# Side-chain swaps in a minibinder for a MarR-type protein

The binder covers a mostly helical surface of an HTH MarR-type domain-containing protein, where hydrophobic side chains lie among charged ones, and extends onto a loop near the target's C-terminus. It has 67 residues in three helices. Structures and outcomes alike are computed, and none has been checked by experiment.

Target: MVSEENWNEDLPEDIKRIGNTMTRMRIMIGRRIIGRMALAKLAPGLELSHIDVLDILRRAEGDVTVGAIAEGMRIDPSRGSRVVADMVGRGLLKRGVSQEDGRRSIVEITPLGTSLLQEMRRTKMSVIEDVMEGWPADDVETFARLFERFIDRFEYRLSPDTDFFTDQKKS

Starting binder: MLSEEDVRKIRELNRRAKEIVEESKGDEAEVYRRVQKLLRENVPPSQPMIIDLVFFYVFLALWNYIP

This is the structural model for those sequences.
Amino acid sequence: MVSEENWNEDLPEDIKRIGNTMTRMRIMIGRRIIGRMALAKLAPGLELSHIDVLDILRRAEGDVTVGAIAEGMRIDPSRGSRVVADMVGRGLLKRGVSQEDGRRSIVEITPLGTSLLQEMRRTKMSVIEDVMEGWPADDVETFARLFERFIDRFEYRLSPDTDFFTDQKKS
Amino acid sequence: MLSEEDVRKIRELNRRAKEIVEESKGDEAEVYRRVQKLLRENVPPSQPMIIDLVFFYVFLALWNYIP
Repeated sequence: MVSEENWNEDLPEDIKRIGNTMTRMRIMIGRRIIGRMALAKLAPGLELSHIDVLDILRRAEGDVTVGAIAEGMRIDPSRGSRVVADMVGRGLLKRGVSQEDGRRSIVEITPLGTSLLQEMRRTKMSVIEDVMEGWPADDVETFARLFERFIDRFEYRLSPDTDFFTDQKKS
Repeated sequence: MLSEEDVRKIRELNRRAKEIVEESKGDEAEVYRRVQKLLRENVPPSQPMIIDLVFFYVFLALWNYIP
């Protein structure tokens, strides 16, 4: 007996392999691999905080003030103002005026900021391609289909809500 | 197999873990430490697979957090 193997004795070998792989994924989280994969392939002058601001603006349902950005990042307003000013200087954001309240200063994503978010997504996909390089095409198709089915069932059974990975339009 | 009570417990742990991911702003190392503490306090030693299931959910949440 090494650790907790008694309950594993009745499980099919392939189920044990999947479980052990999940344990390896847990360890990888402690090394911050997801965030680092994306940034390591982008320009060195970008930080995760720049992406966080863009994501706040992408998710917003209306006009966004600097105060709302600071609140979303959980930093004080003066630090939020400095981050926004830096991003305006980089051309990722621009200042504007609220259409609902013409006296309120708001912050908007520029086309360059939108392109950066799209490049982040393409960068994550590029890593997937690198990992799967050399796989037969049939194996890639099979993995994609079965992994999607596994994730769908996992979310249905164990997610606290159902919109975590399926919040997208279907037709 | 997981009972319905266990499923509800896992769903609640995943809700708390999602909050940790958001509060930590994608800091994977901080998320790992906070979620590990949460699980040590709430998961009995007889159910070690719950730990890996919650961390798998955490991986999915972190993947989506980074655009």

Each mutant is built from the current lead and compared with it. Swaps always refer to binder residues.

## L2->P/N14->A/E28->G

L2->P/N14->A/E28->G is predicted to impair binding, so the starting design remains the current lead. In helix 1, N14 hydrogen-bonds to the backbone of target L158, and in helix 2, E28 does the same with target I33, I34 and G35. Alanine and glycine cannot supply those side-chain bonds, a likelier cost than changing the peripheral L2. The mutant has no reliable placement, however, so this is inference.

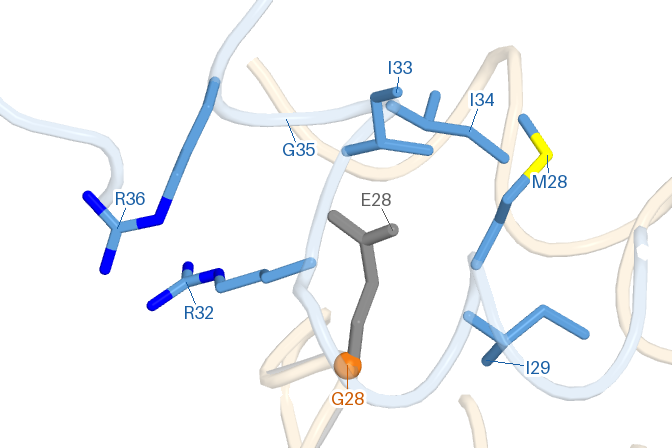
E28->G laid onto the earlier pose near target I33, I34 and G35, with the old side chain gray, the new one orange and target residues blue. Here and below, any dashes link polar atoms that lie close in one sampled model; the description keeps to bonds found in a majority of the models.

## Y65->R

Y65->R is expected to enhance affinity and becomes the current lead. At the end of helix 3, tyrosine only grazes target D52, whereas the long, positive arginine forms a salt bridge with it, the probable source of the gain. Elsewhere, binder E22 pairs with target R74, and V7 and I66 gain contacts, while Y32 loses touch with target R26.

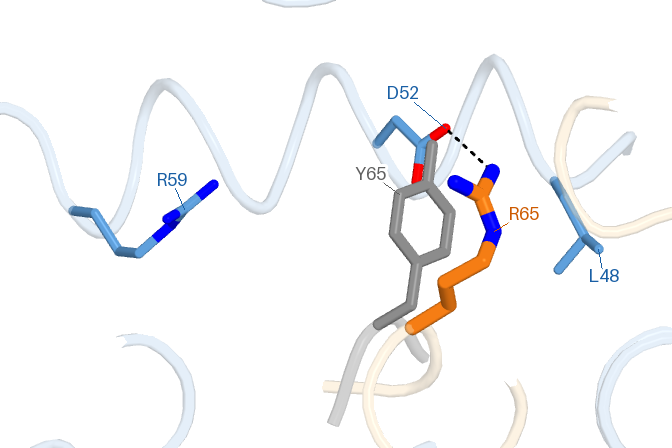
Y65->R with target L48, D52 and R59.

## L60->W

L60->W is expected to hurt and is dropped. Leucine, in helix 3, rests against target I151. Tryptophan keeps that contact and reaches target F147 and F165 too, so the extra contacts bring no benefit. The indole may simply be too bulky for this spot.

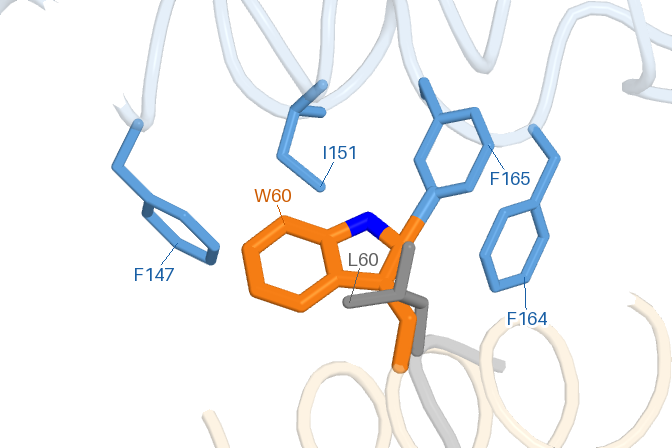
L60->W with target F147, I151, F164 and F165.

## L53->F/N64->F/R65->Y

L53->F/N64->F/R65->Y is predicted to impair binding severely, and the complex becomes too uncertain to read. Restoring tyrosine removes the salt bridge to target D52. Phenylalanine also replaces L53, which lies against target L158, and N64, which skims target K124. These rings may crowd the face of helix 3, but their effects cannot be separated.

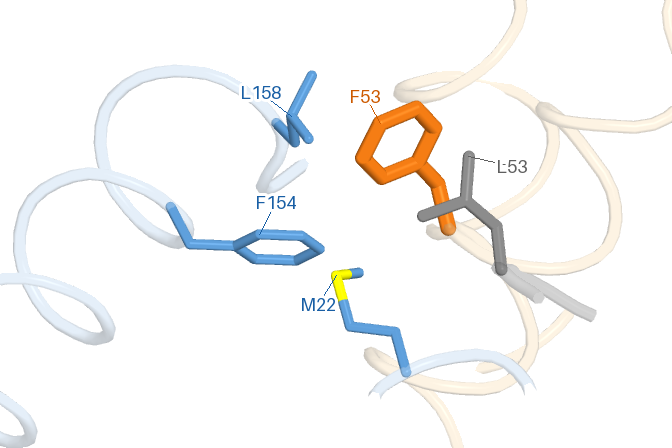
L53->F with target M22, F154 and L158.

## V7->T/E22->Q/N64->L

The model expects V7->T/E22->Q/N64->L to reduce affinity. In helix 1, threonine trades valine's nonpolar contacts with target R157 and L158 for a hydrogen bond to R157, and neutral Q22 gives up the salt bridge to target R74. L64 finds no lasting partner. Binder E4 also loses its bridge to target R157, and W63 its backbone bond to target K124. The new hydrogen bond seems poor compensation.

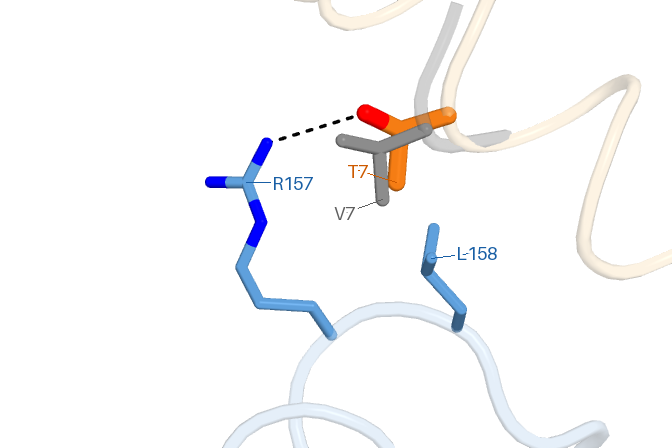
V7->T with target R157 and L158.

## A61->L/W63->F/N64->F

A61->L/W63->F/N64->F is predicted to be harmful. Position 61 stays clear of the target. W63 lies against target K124 and I128, but the smaller F63 meets M37 and V127 instead, while F64 takes over the backbone bond to K124 and touches target F147. Binder R11 and E22 each lose a polar link as well. The rearranged end of helix 3 may fit less well, though no swap is isolated.

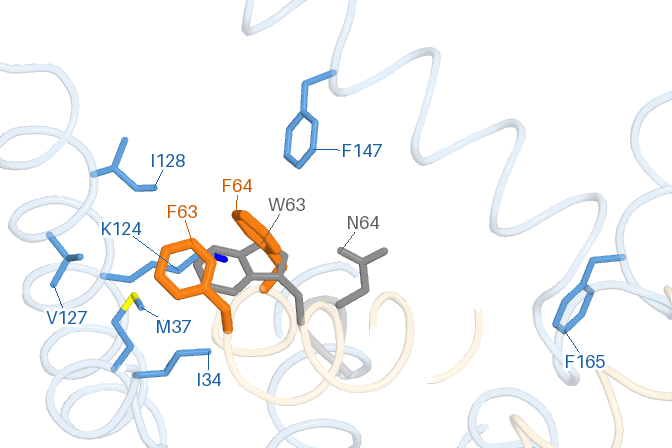
W63->F/N64->F with target M37, K124, V127, I128 and F147.

## L2->D/D52->A/F55->I

A large loss of affinity is predicted for L2->D/D52->A/F55->I, which yields no trustworthy pose. In the current lead, binder D52 hydrogen-bonds to target T23 and pairs with target R26, while F55 leans on that same arginine. The mutant removes both the charge and the ring from this stretch of helix 3 and adds an acid at the N-terminus. Which change matters most is unresolved.

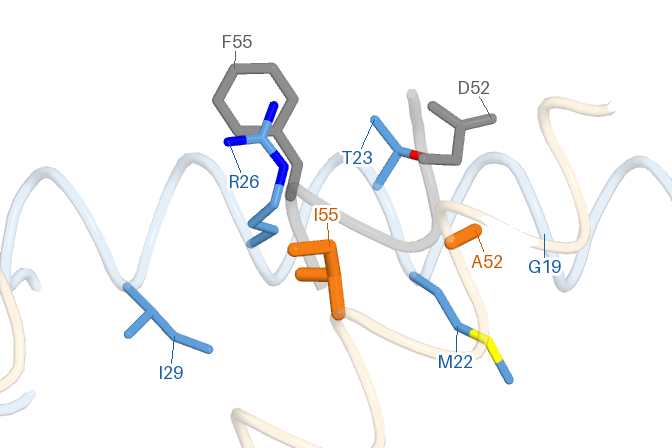
D52->A/F55->I with target G19, M22, T23, R26 and I29.

## A61->M

A61->M is predicted to be harmless but no real help, and it is not kept. Neither side chain holds a consistent contact with the target, so this helix 3 position seems to offer methionine's extra length nothing to grip.

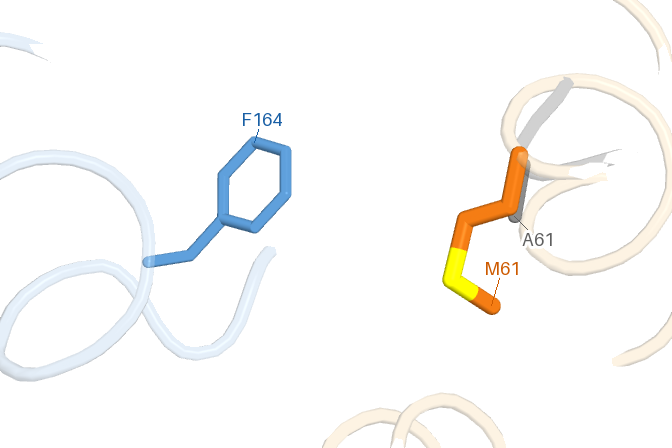
A61->M with target F164.

## L60->A

L60->A is expected to reduce affinity. Alanine no longer reaches target I151, and binder R11 loses its hydrogen bond to the backbone of target S159. Since tryptophan also fares worse here, the site appears to suit a medium-sized hydrophobic side chain.

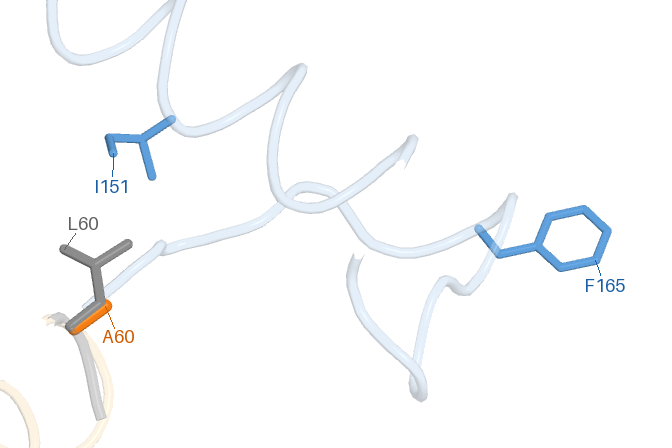
L60->A with target I151 and F165.

## R11->G

The prediction for R11->G is that it hurts. From helix 1, arginine hydrogen-bonds to the backbone of target R157 and S159 and lies along L158 and S159. Glycine leaves only a faint touch on L158 and P160, and the bridge from binder E4 to target R157 goes too. Arginine probably fastens this loop by offering several donors to its carbonyls; glycine may also loosen the helix.

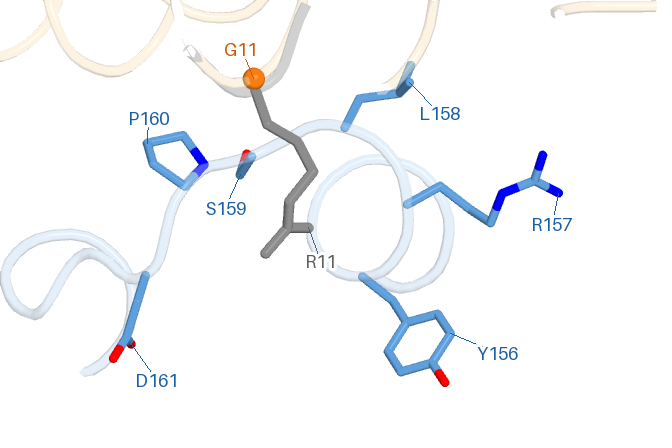
R11->G with target R157, L158, S159 and P160.

## K25->R/N64->G/I66->V

K25->R/N64->G/I66->V is predicted to impair binding, although the contacts say little about why. Loop position 25 still holds a positive charge near target R79, and V66 keeps isoleucine's contact and backbone bond with target K124. G64 loses only a marginal touch on that lysine, though it could fray the end of helix 3.

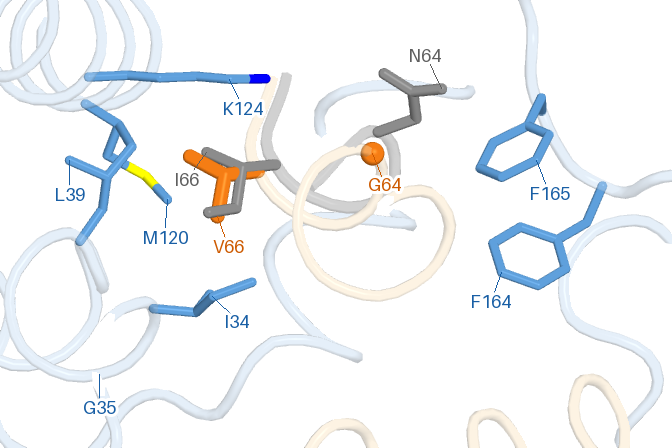
N64->G/I66->V with target I34, M120 and K124.

## R15->P/E22->N/F59->Y

R15->P/E22->N/F59->Y is expected to hurt. P15 still touches target P160, but proline tends to distort a helix, and N22 forfeits the salt bridge to target R74. Y59 keeps phenylalanine's target neighbors, M25, I29 and I34, while bringing a hydroxyl into that greasy patch. Binder R65 gains target L48 and Y57 loses target S159. Any of the swaps could be responsible.

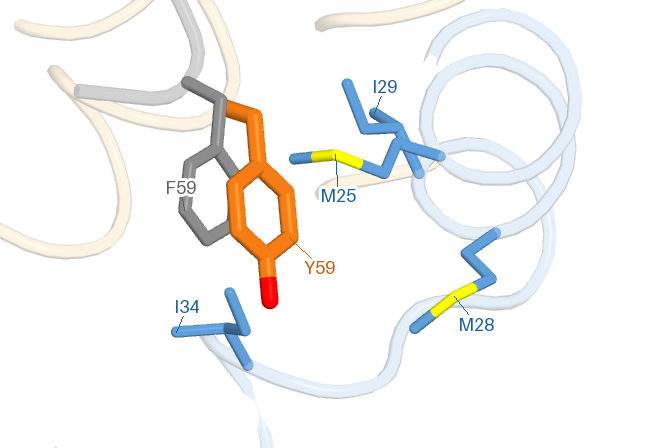
F59->Y with target M25, M28, I29 and I34.

## Y57->R

Reduced affinity is expected from Y57->R. The tyrosine in helix 3 spreads over target F154, S159 and P160. Arginine exchanges all this for a salt bridge with target E155, and binder R11 loses its bond to the S159 backbone. A flat ring appears to be worth more here than an ion pair.

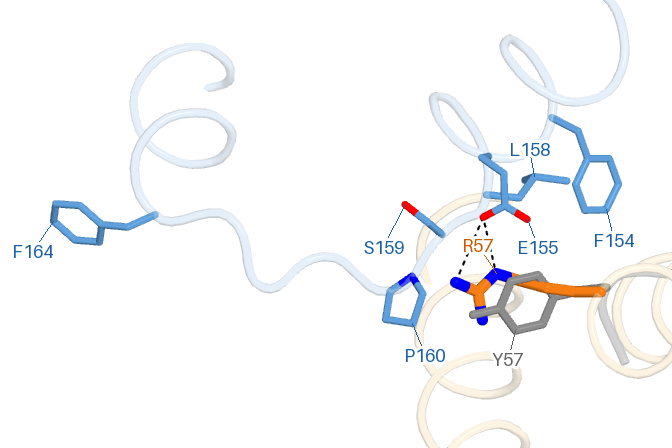
Y57->R with target F154, E155, S159 and P160.

## V7->I/D52->A/F55->W

V7->I/D52->A/F55->W is predicted to improve binding and takes over as the current lead. I7 retains target R157 and L158. A52 gives up the polar links to target T23 and R26 and only brushes nearby residues, but W55 spans both R26 and I29. Binder Y32 regains target R26 and P48 meets target E5 and W7, while Y57 loses target S159.

D52->A also appears in the much poorer mutant carrying isoleucine at 55, so the aspartate is dispensable in at least some settings. A broad ring over target R26 may make up for it, though the other swaps differ too.

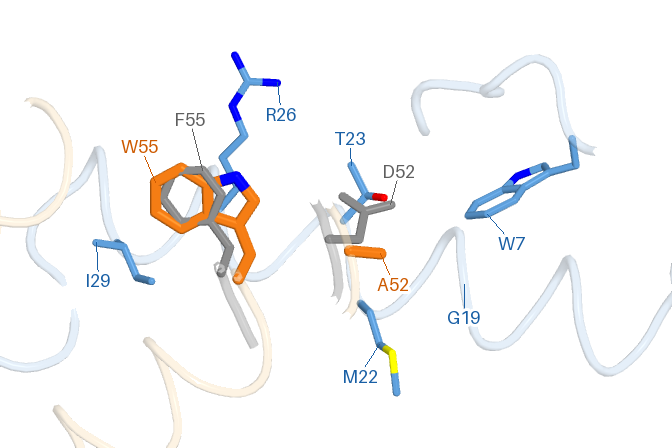
D52->A/F55->W with target G19, T23, R26 and I29.

## E4->K/I10->V/E23->D

E4->K/I10->V/E23->D, all in helix 1, is expected to help and becomes the current lead. E4 by now scarcely meets target R157, whereas lysine lies against target F165. V10 preserves the contact with target L158, and D23 forms a salt bridge with target R74 that glutamate does not. Binder I7 also gains target F165 and R11 bonds to target T162, while Y32 loses target I29. Together the swaps seem to draw the target's tail onto helix 1.

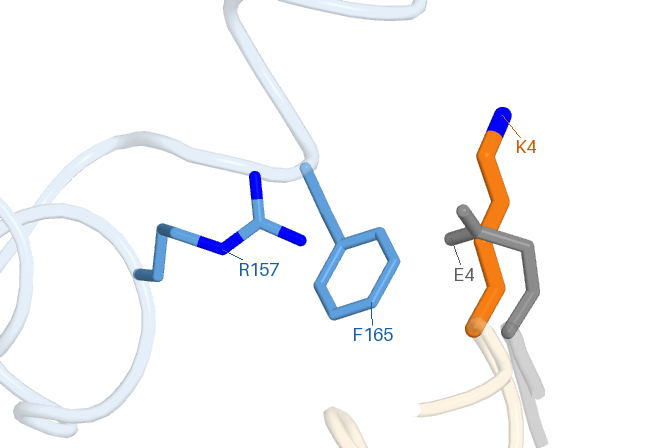
E4->K with target R157 and F165.

## E28->A

E28->A is predicted to be harmful. Glutamate hydrogen-bonds to the backbone of target I33, I34 and G35, its carboxylate being well suited to a run of amide groups. Alanine merely grazes target I29. The bridge from binder D23 to target R74 also goes, as do contacts made by F59 and I66. This suggests that E28 anchors the region, consistent with the earlier glycine mutant.

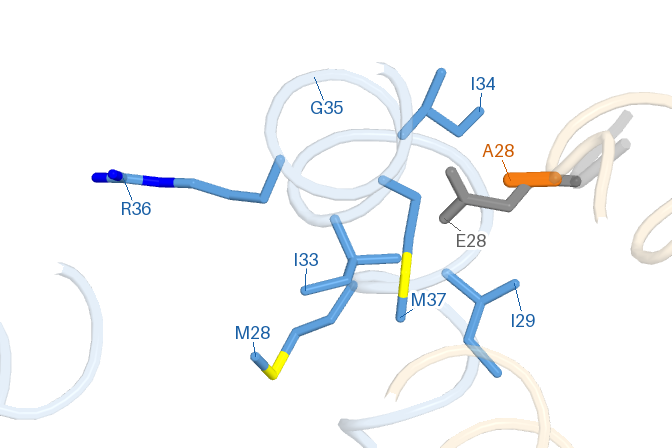
E28->A with target I29, I33, I34 and G35.

## E22->N/L60->A/L62->Q

E22->N/L60->A/L62->Q is expected to reduce affinity sharply, with no dependable binding mode. It removes the charge that pairs E22 with target R74, shortens the leucine against target I151 and F154, and makes position 62 polar where it faces target I29 and I34. L60->A is unfavorable alone, and weakening another hydrophobic patch plausibly compounds the damage.

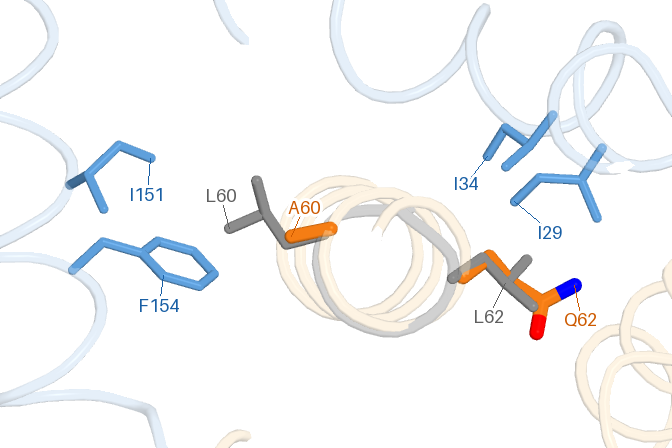
L60->A/L62->Q laid onto the earlier pose with target I29, I34, I151 and F154.

## R8->F/R11->Y/Y32->W

For R8->F/R11->Y/Y32->W, binding is predicted to be badly impaired, and the binder's position is uncertain. In the current lead, R8 touches target F165, Y32 covers target R26 and G30, and R11 bonds to the backbone of target Y156, R157, S159 and T162. Tyrosine is unlikely to reproduce that network. The glycine result makes position 11 a suspect, without clearing the other swaps.

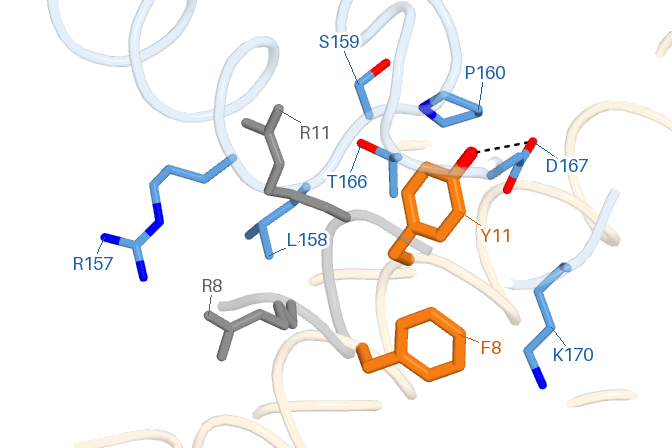
R8->F/R11->Y with target R157, L158, S159 and P160.

## K18->Y/Y57->M/V58->Y

K18->Y/Y57->M/V58->Y is expected to hurt greatly, and no convincing complex emerges. The swaps remove the lysine that pairs with target D161, take away the ring over target F154, S159 and P160, and put a bulky tyrosine where valine meets target I29. Losing the ring echoes Y57->R, but lost charge or crowding could also contribute.

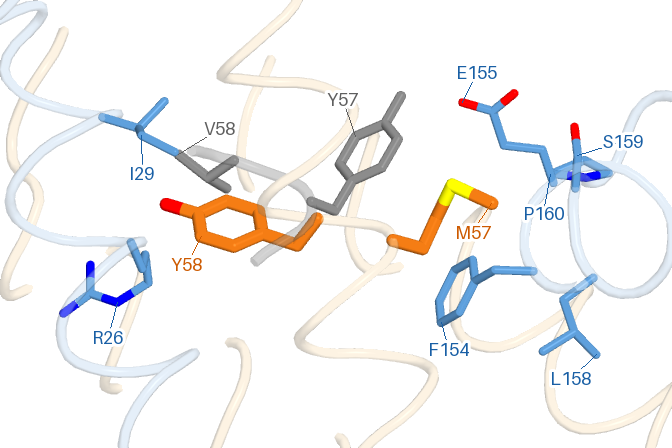
Y57->M/V58->Y with target I29, F154, S159 and P160.

## The best design

The best design carries E4->K/V7->I/I10->V/E23->D/D52->A/F55->W/Y65->R. It is predicted to bind far better than the start, with a confidently modelled interface.

Final binder: MLSKEDIRKVRELNRRAKEIVEDSKGDEAEVYRRVQKLLRENVPPSQPMIIALVWFYVFLALWNRIP

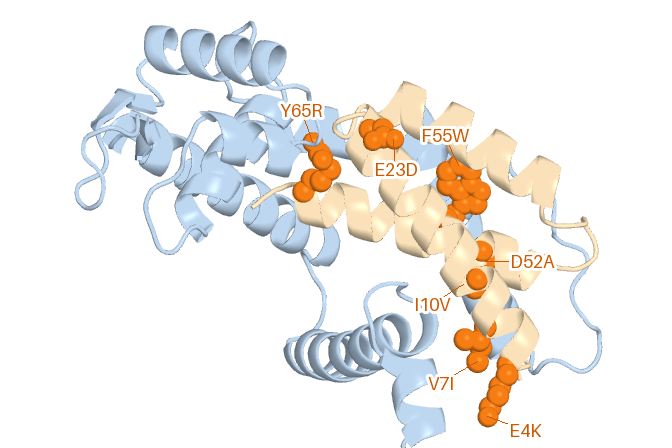
The final complex, with the target pale blue, the binder pale orange and side chains that differ from the start as orange spheres.

## What this target wants

The predictions favor a hydrophobic helix 3 with side chains of well-matched size. Single swaps support leucine at 60, against target I151 and F154, and tyrosine at 57, over target F154 and P160. Binder W55, F56, F59, L62 and W63 complete this face, although none is tested alone.

Around it, the predictions favor arginine at 11 and glutamate at 28 to grip the target's backbone, and arginine at 65 to pair with target D52. With less direct support, they also favor acids at 22 and 23 near target R74, and a nonpolar residue at 7 against target L158.

The changes to avoid, on these predictions, are trimming the anchors at 11 and 28, making position 60 tiny or very large, and trading the ring at 57 for a charge. Lengthening position 61 offers no expected gain.